A tryptophan on a helix of a bacterial VapC family toxin, from a type II toxin-antitoxin system, marked the site approached by an antibody Fv. Beside it lay leucines and a short, acidic stretch. Every structure and binding effect described here was computed, and none was measured.

Target sequence: MMLFDTCALLWVTLDPDSLTEEERNIALSDFEAGEAAVSSISFWEVGAKIKKNRIDIGMPLEEYIHKIHLFGGFEIIPVDEMIWMENIRLNWDHRDPADRTIVATAGLRGIPILTKDMTIRAYYPNQGWL

Starting Fv: VH: QVQLQQSGADLVRPGASVKLSCTASGFDLFFFSLHWVKQRPEQGLEWIGRINPQSGDTKYAPKFQDKATLTADTSSNTAYLQLSSLTSEDTAVYYCGRIAYFSSWGQGTTLTVSS VL: DIVMTQSQKLMSTSVGDRVSITCKASQIIGNRVAWYQQKPGQSPKPLIYLASQRNTGVPDRFTGSGSGTDFTLTINNVQSDDLADYFCLQTSSYPFTFGAGTKLELK

Modelled complex:
């Protein structure tokens, strides 16, 4: 079980060719096995990226979320008060609430994070990609 | 409003080079891989190659390895396909786009190579 | 290179019919197949990705099926607007390769 960050989610579901062969094999193995998890905060981040003209996913966000549920390959982890408390408690100068929520979620679950974000990788050493 | 706008039709002589452009509006063109496709009326669709936006790495189909060069200009949100040593076989419509799991294609650029 | 074979170059049909367009890969490619529709003077329009997933705005009468090497695009209740060329594409390995296309026309 690995927690996918927002970019990893987008690449695996929409454009695996953005990944190297090794990265793709690792991510797709967990996704196809039903061993992938994603925080619900990632859907907020997707919506924010669309609204800021940073990405286009070729469908409404609601449809994308629905397809993620239908695939059955992701556990979608809601952000509850325990995750928010852990987010606040992180001894981490990084202020991005979404990144902190992702790290908090993975930490509470004791699982790796699948990410290329070097700021997350420096803080959370339990990583899905090399 | 999301659009991929390609450069206009071009008429060039054999032996010349040409640089075709693909500009995105409404999104960052380089969050996902960008692909180029050639279409001749009776030959169907041929994948030319793609550029990886994070690394700038390129991949080409073998038949285009010495013909095509893919580049990107992130500041103008524009990708380029350069074709060299043009022959009549390069007369085609050229598309840019995303073609993996989600597809979005430009309108195409008609290139005519004629003496 | 993986060869994608669409053995049916031309198919004739009637409005209301069910049509199946096939595509065969020269090696196992899992579900890494997309289907496109193209009308004269237009760029290809995406229909299906990952063998069976409809792109946004594609009517439910378009369905994709298959895995491994054998793939099918099925059009139920064919409409006159569905008369076009149809191409498969494999995205399993480079170079990506298209089928030669299947033209759908009225009887």

The prefixes H: and L: denote the antibody's heavy and light chains, each numbered sequentially, and unprefixed residues belong to the toxin. Initially, H:Phe31 and H:Phe32 of CDR-H1 lay against Leu10 and Trp11, H:Ser33 hydrogen-bonded to Asp15, and H:Asp28 and H:Arg98 formed salt bridges with Arg54 and Asp56, respectively. Each candidate was built from and compared with the reference, the best design up to that point.

H:Gln54Ala/H:Phe102Leu was predicted to be neutral, and the reference stood. In CDR-H2, alanine gave up the glutamine's contact with Trp11. In CDR-H3, leucine still reached Leu14 and Ile57, though not Gly58. Neither lost contact appeared essential.

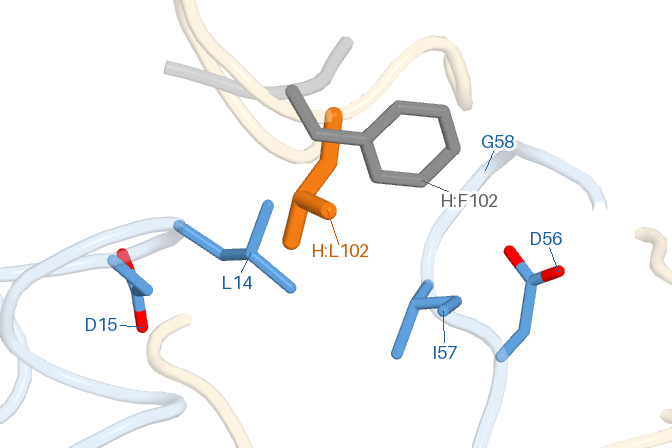
H:Phe102Leu is shown near Leu14, Ile57 and Gly58, with the old side chain gray, the new one orange and target residues blue. Dashes in these pictures mark polar contacts in a single prediction; only those that persist from model to model count as bonds in the text.

For H:Phe27Leu/H:Asp28Glu/H:Phe102Tyr, the prediction was strongly deleterious. The original residues had met Ile55 and Asp56, paired with Arg54, and covered Leu14 and Ile57, respectively. Although each replacement was conservative, no reliable complex emerged, so the cause could not be located.

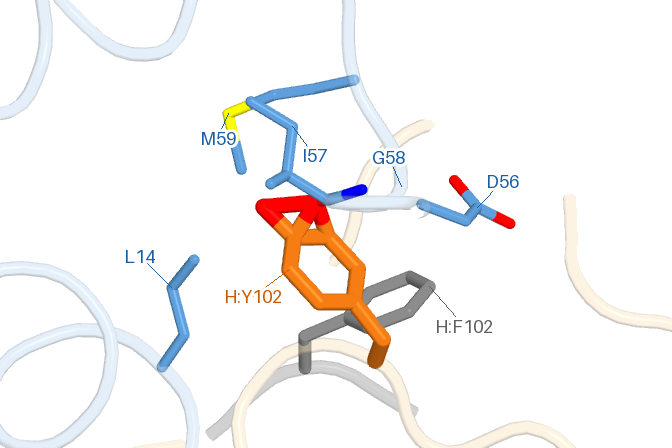
H:Phe102Tyr is shown with Leu14, Ile57 and Gly58.

H:Asp28Glu/H:Phe31Ile/L:Arg32Tyr was predicted to be deleterious. Glutamate preserved the Arg54 salt bridge, and the CDR-L1 tyrosine settled against Leu28. Isoleucine, however, reached only Cys7 and Leu10, surrendering the phenylalanine's contacts with Trp11 and Ile55. A short, branched side chain probably could not span this hydrophobic patch.

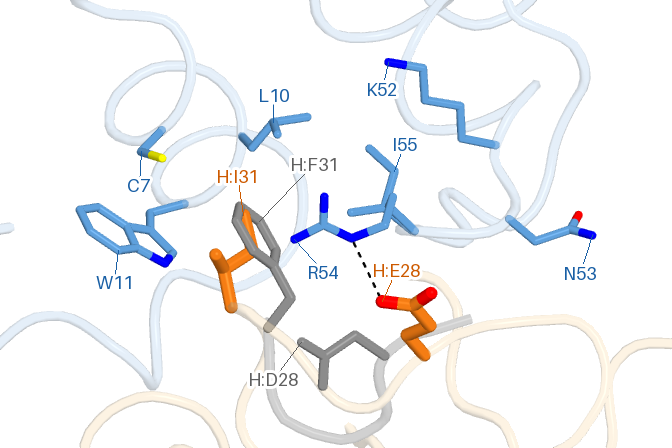
H:Phe31Ile and H:Asp28Glu are shown with Leu10, Trp11, Arg54 and Ile55.

A deleterious effect was also computed for H:Gly26Asn/L:Phe96Val. Asparagine, like glycine, merely grazed Asn53, while valine in CDR-L3 lost the ring's contact with Asp17. The framework residue H:Val2 also left Asp56, so contacts were shed with no evident compensation.

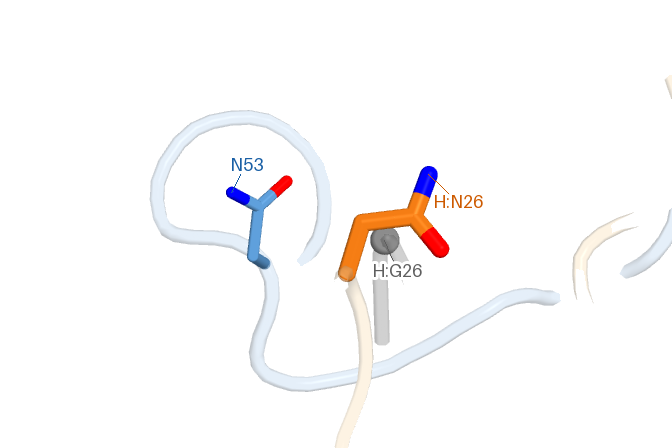
H:Gly26Asn is shown beside Asn53.

H:Ser33Asp/H:Ala100Lys/L:Tyr94Asn was predicted to be strongly deleterious and yielded no dependable binding geometry. The serine had bonded to Asp15 and Ser18, whereas the other two residues had only skirted Asp17. A carboxylate beside Asp15 may have been repelled, and lysine may have been too long for the space.

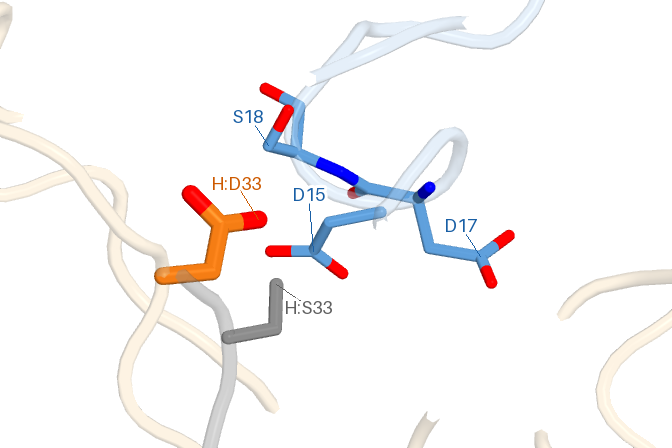
H:Ser33Asp is shown with Asp15, Asp17 and Ser18.

With H:Phe31Leu/H:Phe32Ile/H:Tyr101Phe, the modelled effect was severely deleterious, and the Fv could not be placed with confidence. The paired phenylalanines had covered Leu10 and Trp11, and the CDR-H3 tyrosine had rested on Thr13, Leu14 and Pro16. Smaller aliphatic groups plausibly left the helix poorly covered, although the missing hydroxyl could also have mattered.

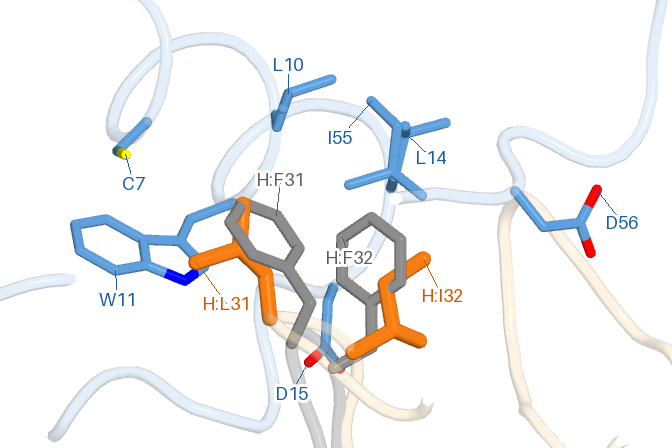
H:Phe31Leu and H:Phe32Ile are shown with Leu10, Trp11 and Leu14.

H:Asp28Glu/L:Tyr94His was predicted to be beneficial and became the reference. Glutamate retained the Arg54 salt bridge but lost a backbone bond to Asn53. Where tyrosine had scarcely reached Asp17, the CDR-L3 histidine hydrogen-bonded to it, and H:Arg50 gained a salt bridge to the same residue. Better pairing of this carboxylate seemed the likelier explanation, though neither replacement was tried alone.

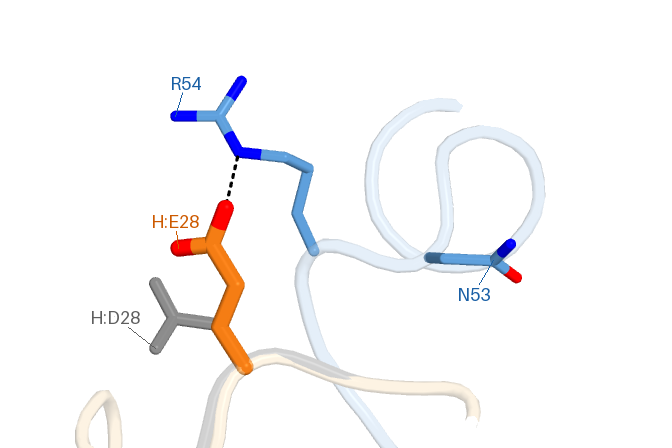
H:Asp28Glu is shown with Asn53 and Arg54.

The prediction for H:Ile99Gly/L:Tyr49Trp was beneficial, and both replacements were carried forward. The framework tryptophan gave up the tyrosine's hydrogen bond to Lys67 but lay against that residue and Leu14, which H:Phe102 no longer contacted. The isoleucine had made no lasting contact, and glycine only brushed Asp15. Its flexibility may have let CDR-H3 settle, since neighbouring H:Ala100 gained a backbone hydrogen bond to Asp15.

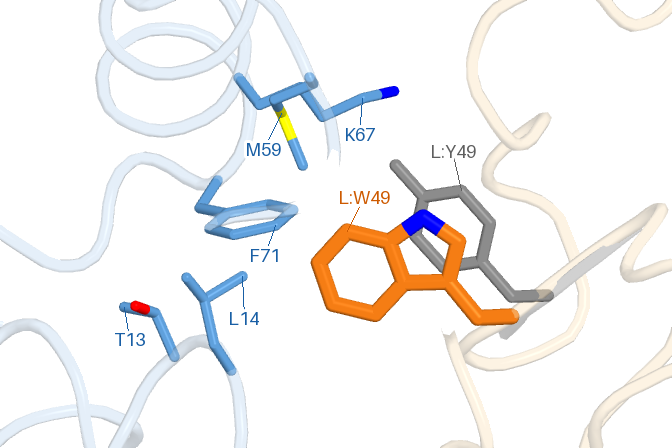
L:Tyr49Trp is shown with Leu14, Lys67 and Phe71.

H:Phe31Asn/H:Ala100Asp/L:Phe96Val came out as strongly deleterious in the prediction, with no credible complex. It put a polar amide where a ring had covered Leu10 and Trp11, added negative charge beside Asp15, and shortened a side chain near Asp17. Either heavy-chain change could have been a serious mismatch.

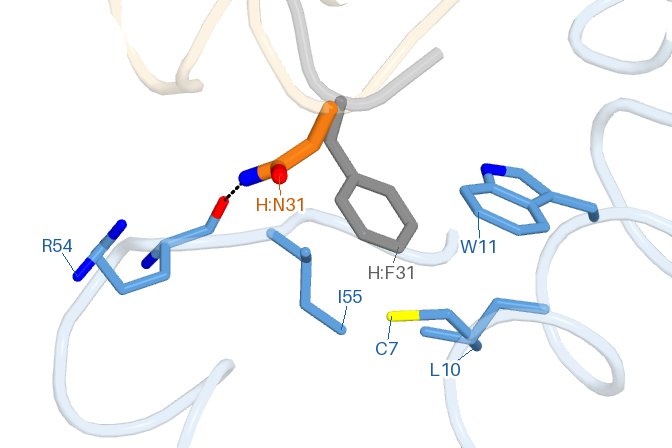
H:Phe31Asn is shown with Cys7, Leu10, Trp11 and Ile55.

H:Phe32Leu/H:Ser33Met was likewise predicted to be strongly deleterious, leaving the binding mode unresolved. Leucine offered less surface than the ring that had spanned Leu10, Trp11, Leu14 and Asp15. Methionine was bulkier than serine and lacked a hydroxyl to donate a hydrogen bond to Asp15.

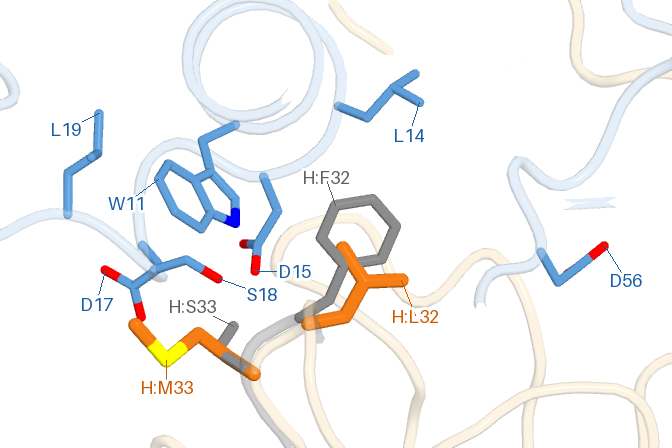
H:Phe32Leu and H:Ser33Met, laid onto the earlier design's pose, are shown with Trp11, Leu14, Asp15 and Ser18.

For H:Gly26Asp/H:Phe27Leu/L:Phe96Tyr, the computed effect was deleterious. Aspartate remained marginal to Asn53, leucine kept the contacts with Ile55 and Asp56, and tyrosine added a hydrogen bond to Asp17. However, H:Glu28 lost its backbone bond to Arg54, and H:Phe32 left Leu10. As with the earlier asparagine, removing the glycine may have disturbed CDR-H1.

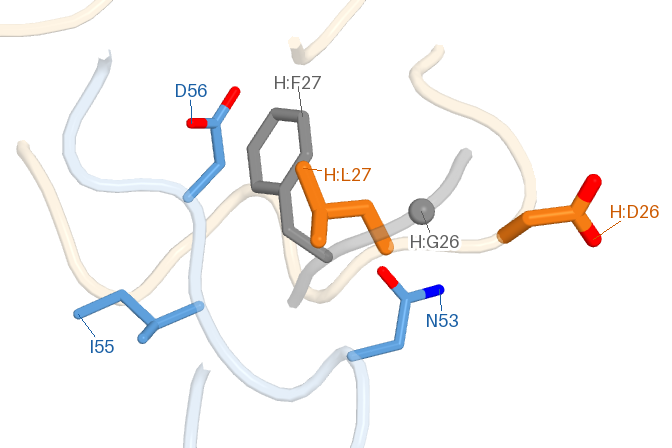
H:Phe27Leu and H:Gly26Asp are shown with Asn53, Ile55 and Asp56.

H:Phe31Tyr/H:Gln54Met was predicted to be severely deleterious and gave no trustworthy pose. Both original residues had touched Trp11. Because alanine had been tolerated at H:54, suspicion fell on the tyrosine hydroxyl, which might have been buried among Cys7, Leu10 and Ile55 without a partner. Crowding by methionine remained possible.

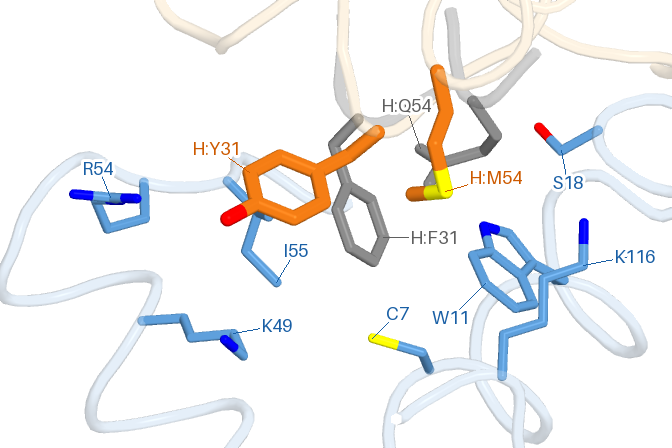
H:Phe31Tyr and H:Gln54Met are shown with Cys7, Trp11 and Ile55.

A strongly deleterious effect was predicted for H:Ser33Thr/L:Trp49Tyr. Threonine kept the hydrogen bonds to Asp15 but lost the backbone bond to Ser18. The restored tyrosine bonded to Lys67 without covering Leu14. H:Phe31 also withdrew from Cys7, Leu10 and Trp11 toward Arg54, suggesting a wider shift of the interface.

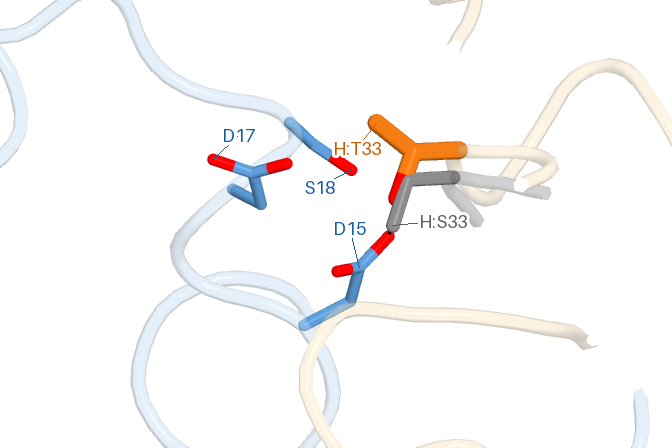
H:Ser33Thr is shown with Asp15, Asp17 and Ser18.

H:Ser33Thr/H:Ala100Thr/L:Arg32Trp was predicted to be beneficial and became the reference. H:Thr33 again bonded to Asp15. H:Thr100 kept the alanine's backbone bond, added hydrogen bonds to Asp15 and the Asp17 backbone, and fitted against Pro16. L:Trp32 exchanged a salt bridge with Glu32 for nonpolar contact with Pro16 and Leu28. These additions plausibly drove the gain, and threonine at H:33 was evidently acceptable in this setting, with L:Trp49 retained.

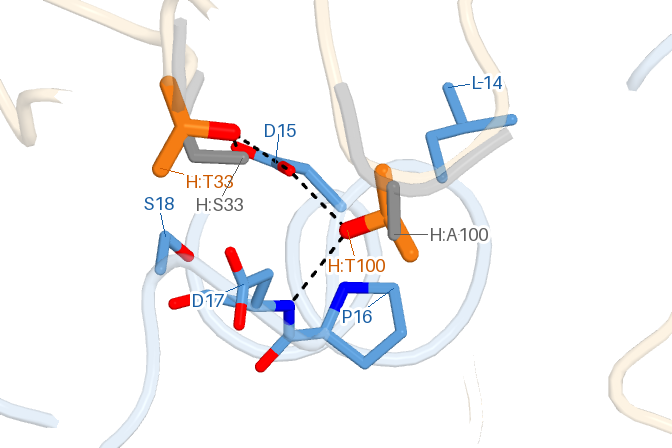
H:Ala100Thr and H:Ser33Thr are shown with Asp15, Pro16, Asp17 and Ser18.

With H:Tyr101Met/L:His94Gln, the prediction was strongly deleterious, and no convincing complex formed. Tyrosine had covered Leu14 and Pro16, and histidine had bonded to Asp17. Flexible chains may have been poor substitutes for these rigid rings, although their separate effects were unknown.

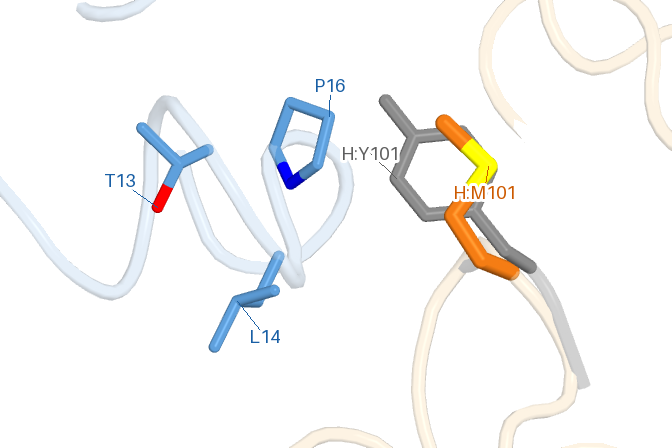
H:Tyr101Met is shown with Thr13, Leu14 and Pro16.

H:His35Arg/L:Trp32Leu/L:Thr56Asn was computed to be strongly deleterious. Arginine in CDR-H1 added a salt bridge to Asp17, which histidine had simply touched. Leucine, however, lost Pro16 and Leu28, and the CDR-L2 asparagine traded a hydrogen bond with Glu63 for contact with Gly58 and Met59. H:Phe31 also left Leu10 and Trp11. The added charge pair apparently could not offset these losses.

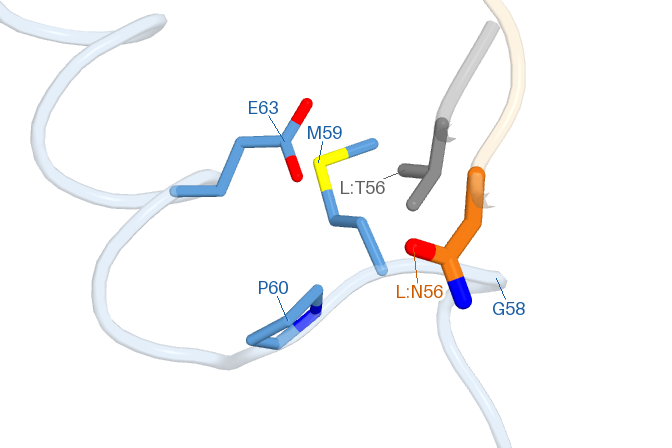
L:Thr56Asn is shown with Gly58, Met59 and Glu63.

The best design overall carried H:Asp28Glu/H:Ser33Thr/H:Ile99Gly/H:Ala100Thr/L:Arg32Trp/L:Tyr49Trp/L:Tyr94His. It was predicted to bind far better than the starting Fv, with a confidently modelled interface.

Final Fv: VH: QVQLQQSGADLVRPGASVKLSCTASGFELFFFTLHWVKQRPEQGLEWIGRINPQSGDTKYAPKFQDKATLTADTSSNTAYLQLSSLTSEDTAVYYCGRGTYFSSWGQGTTLTVSS VL: DIVMTQSQKLMSTSVGDRVSITCKASQIIGNWVAWYQQKPGQSPKPLIWLASQRNTGVPDRFTGSGSGTDFTLTINNVQSDDLADYFCLQTSSHPFTFGAGTKLELK

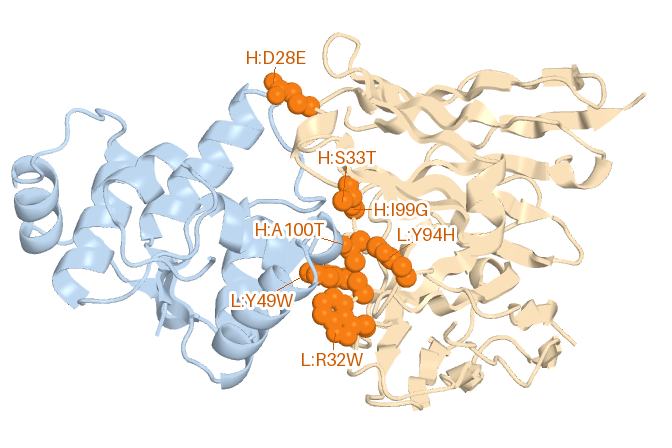
The final complex is shown with the target pale blue, the binder pale orange and the side chains that differ from the start as orange spheres.

Although replacements were always assessed in groups, the predictions favored a consistent pattern. The hydrophobic surface called for aromatic rings: phenylalanines at H:31 and H:32 around Trp11, tyrosine at H:101 over Leu14 and Pro16, and tryptophans at L:49 against Leu14 and Lys67 and at L:32 against Pro16 and Leu28. The acidic stretch suited compact hydrogen-bond donors, with serine or threonine at H:33, threonine at H:100 and histidine at L:94, supported by H:Arg50 and with glycine at H:99. Toward the edges, H:Arg98 paired with Asp56, L:Thr56 bonded to Glu63, and either acidic residue served at H:28. The predictions disfavored candidates that replaced H:Phe31, H:Phe32 or H:Gly26, shrank the light-chain rings, or put acidic or long side chains at H:33 or H:100. An extra hydrogen bond or salt bridge to Asp17 did not rescue candidates that also lost hydrophobic contact with the Trp11 helix.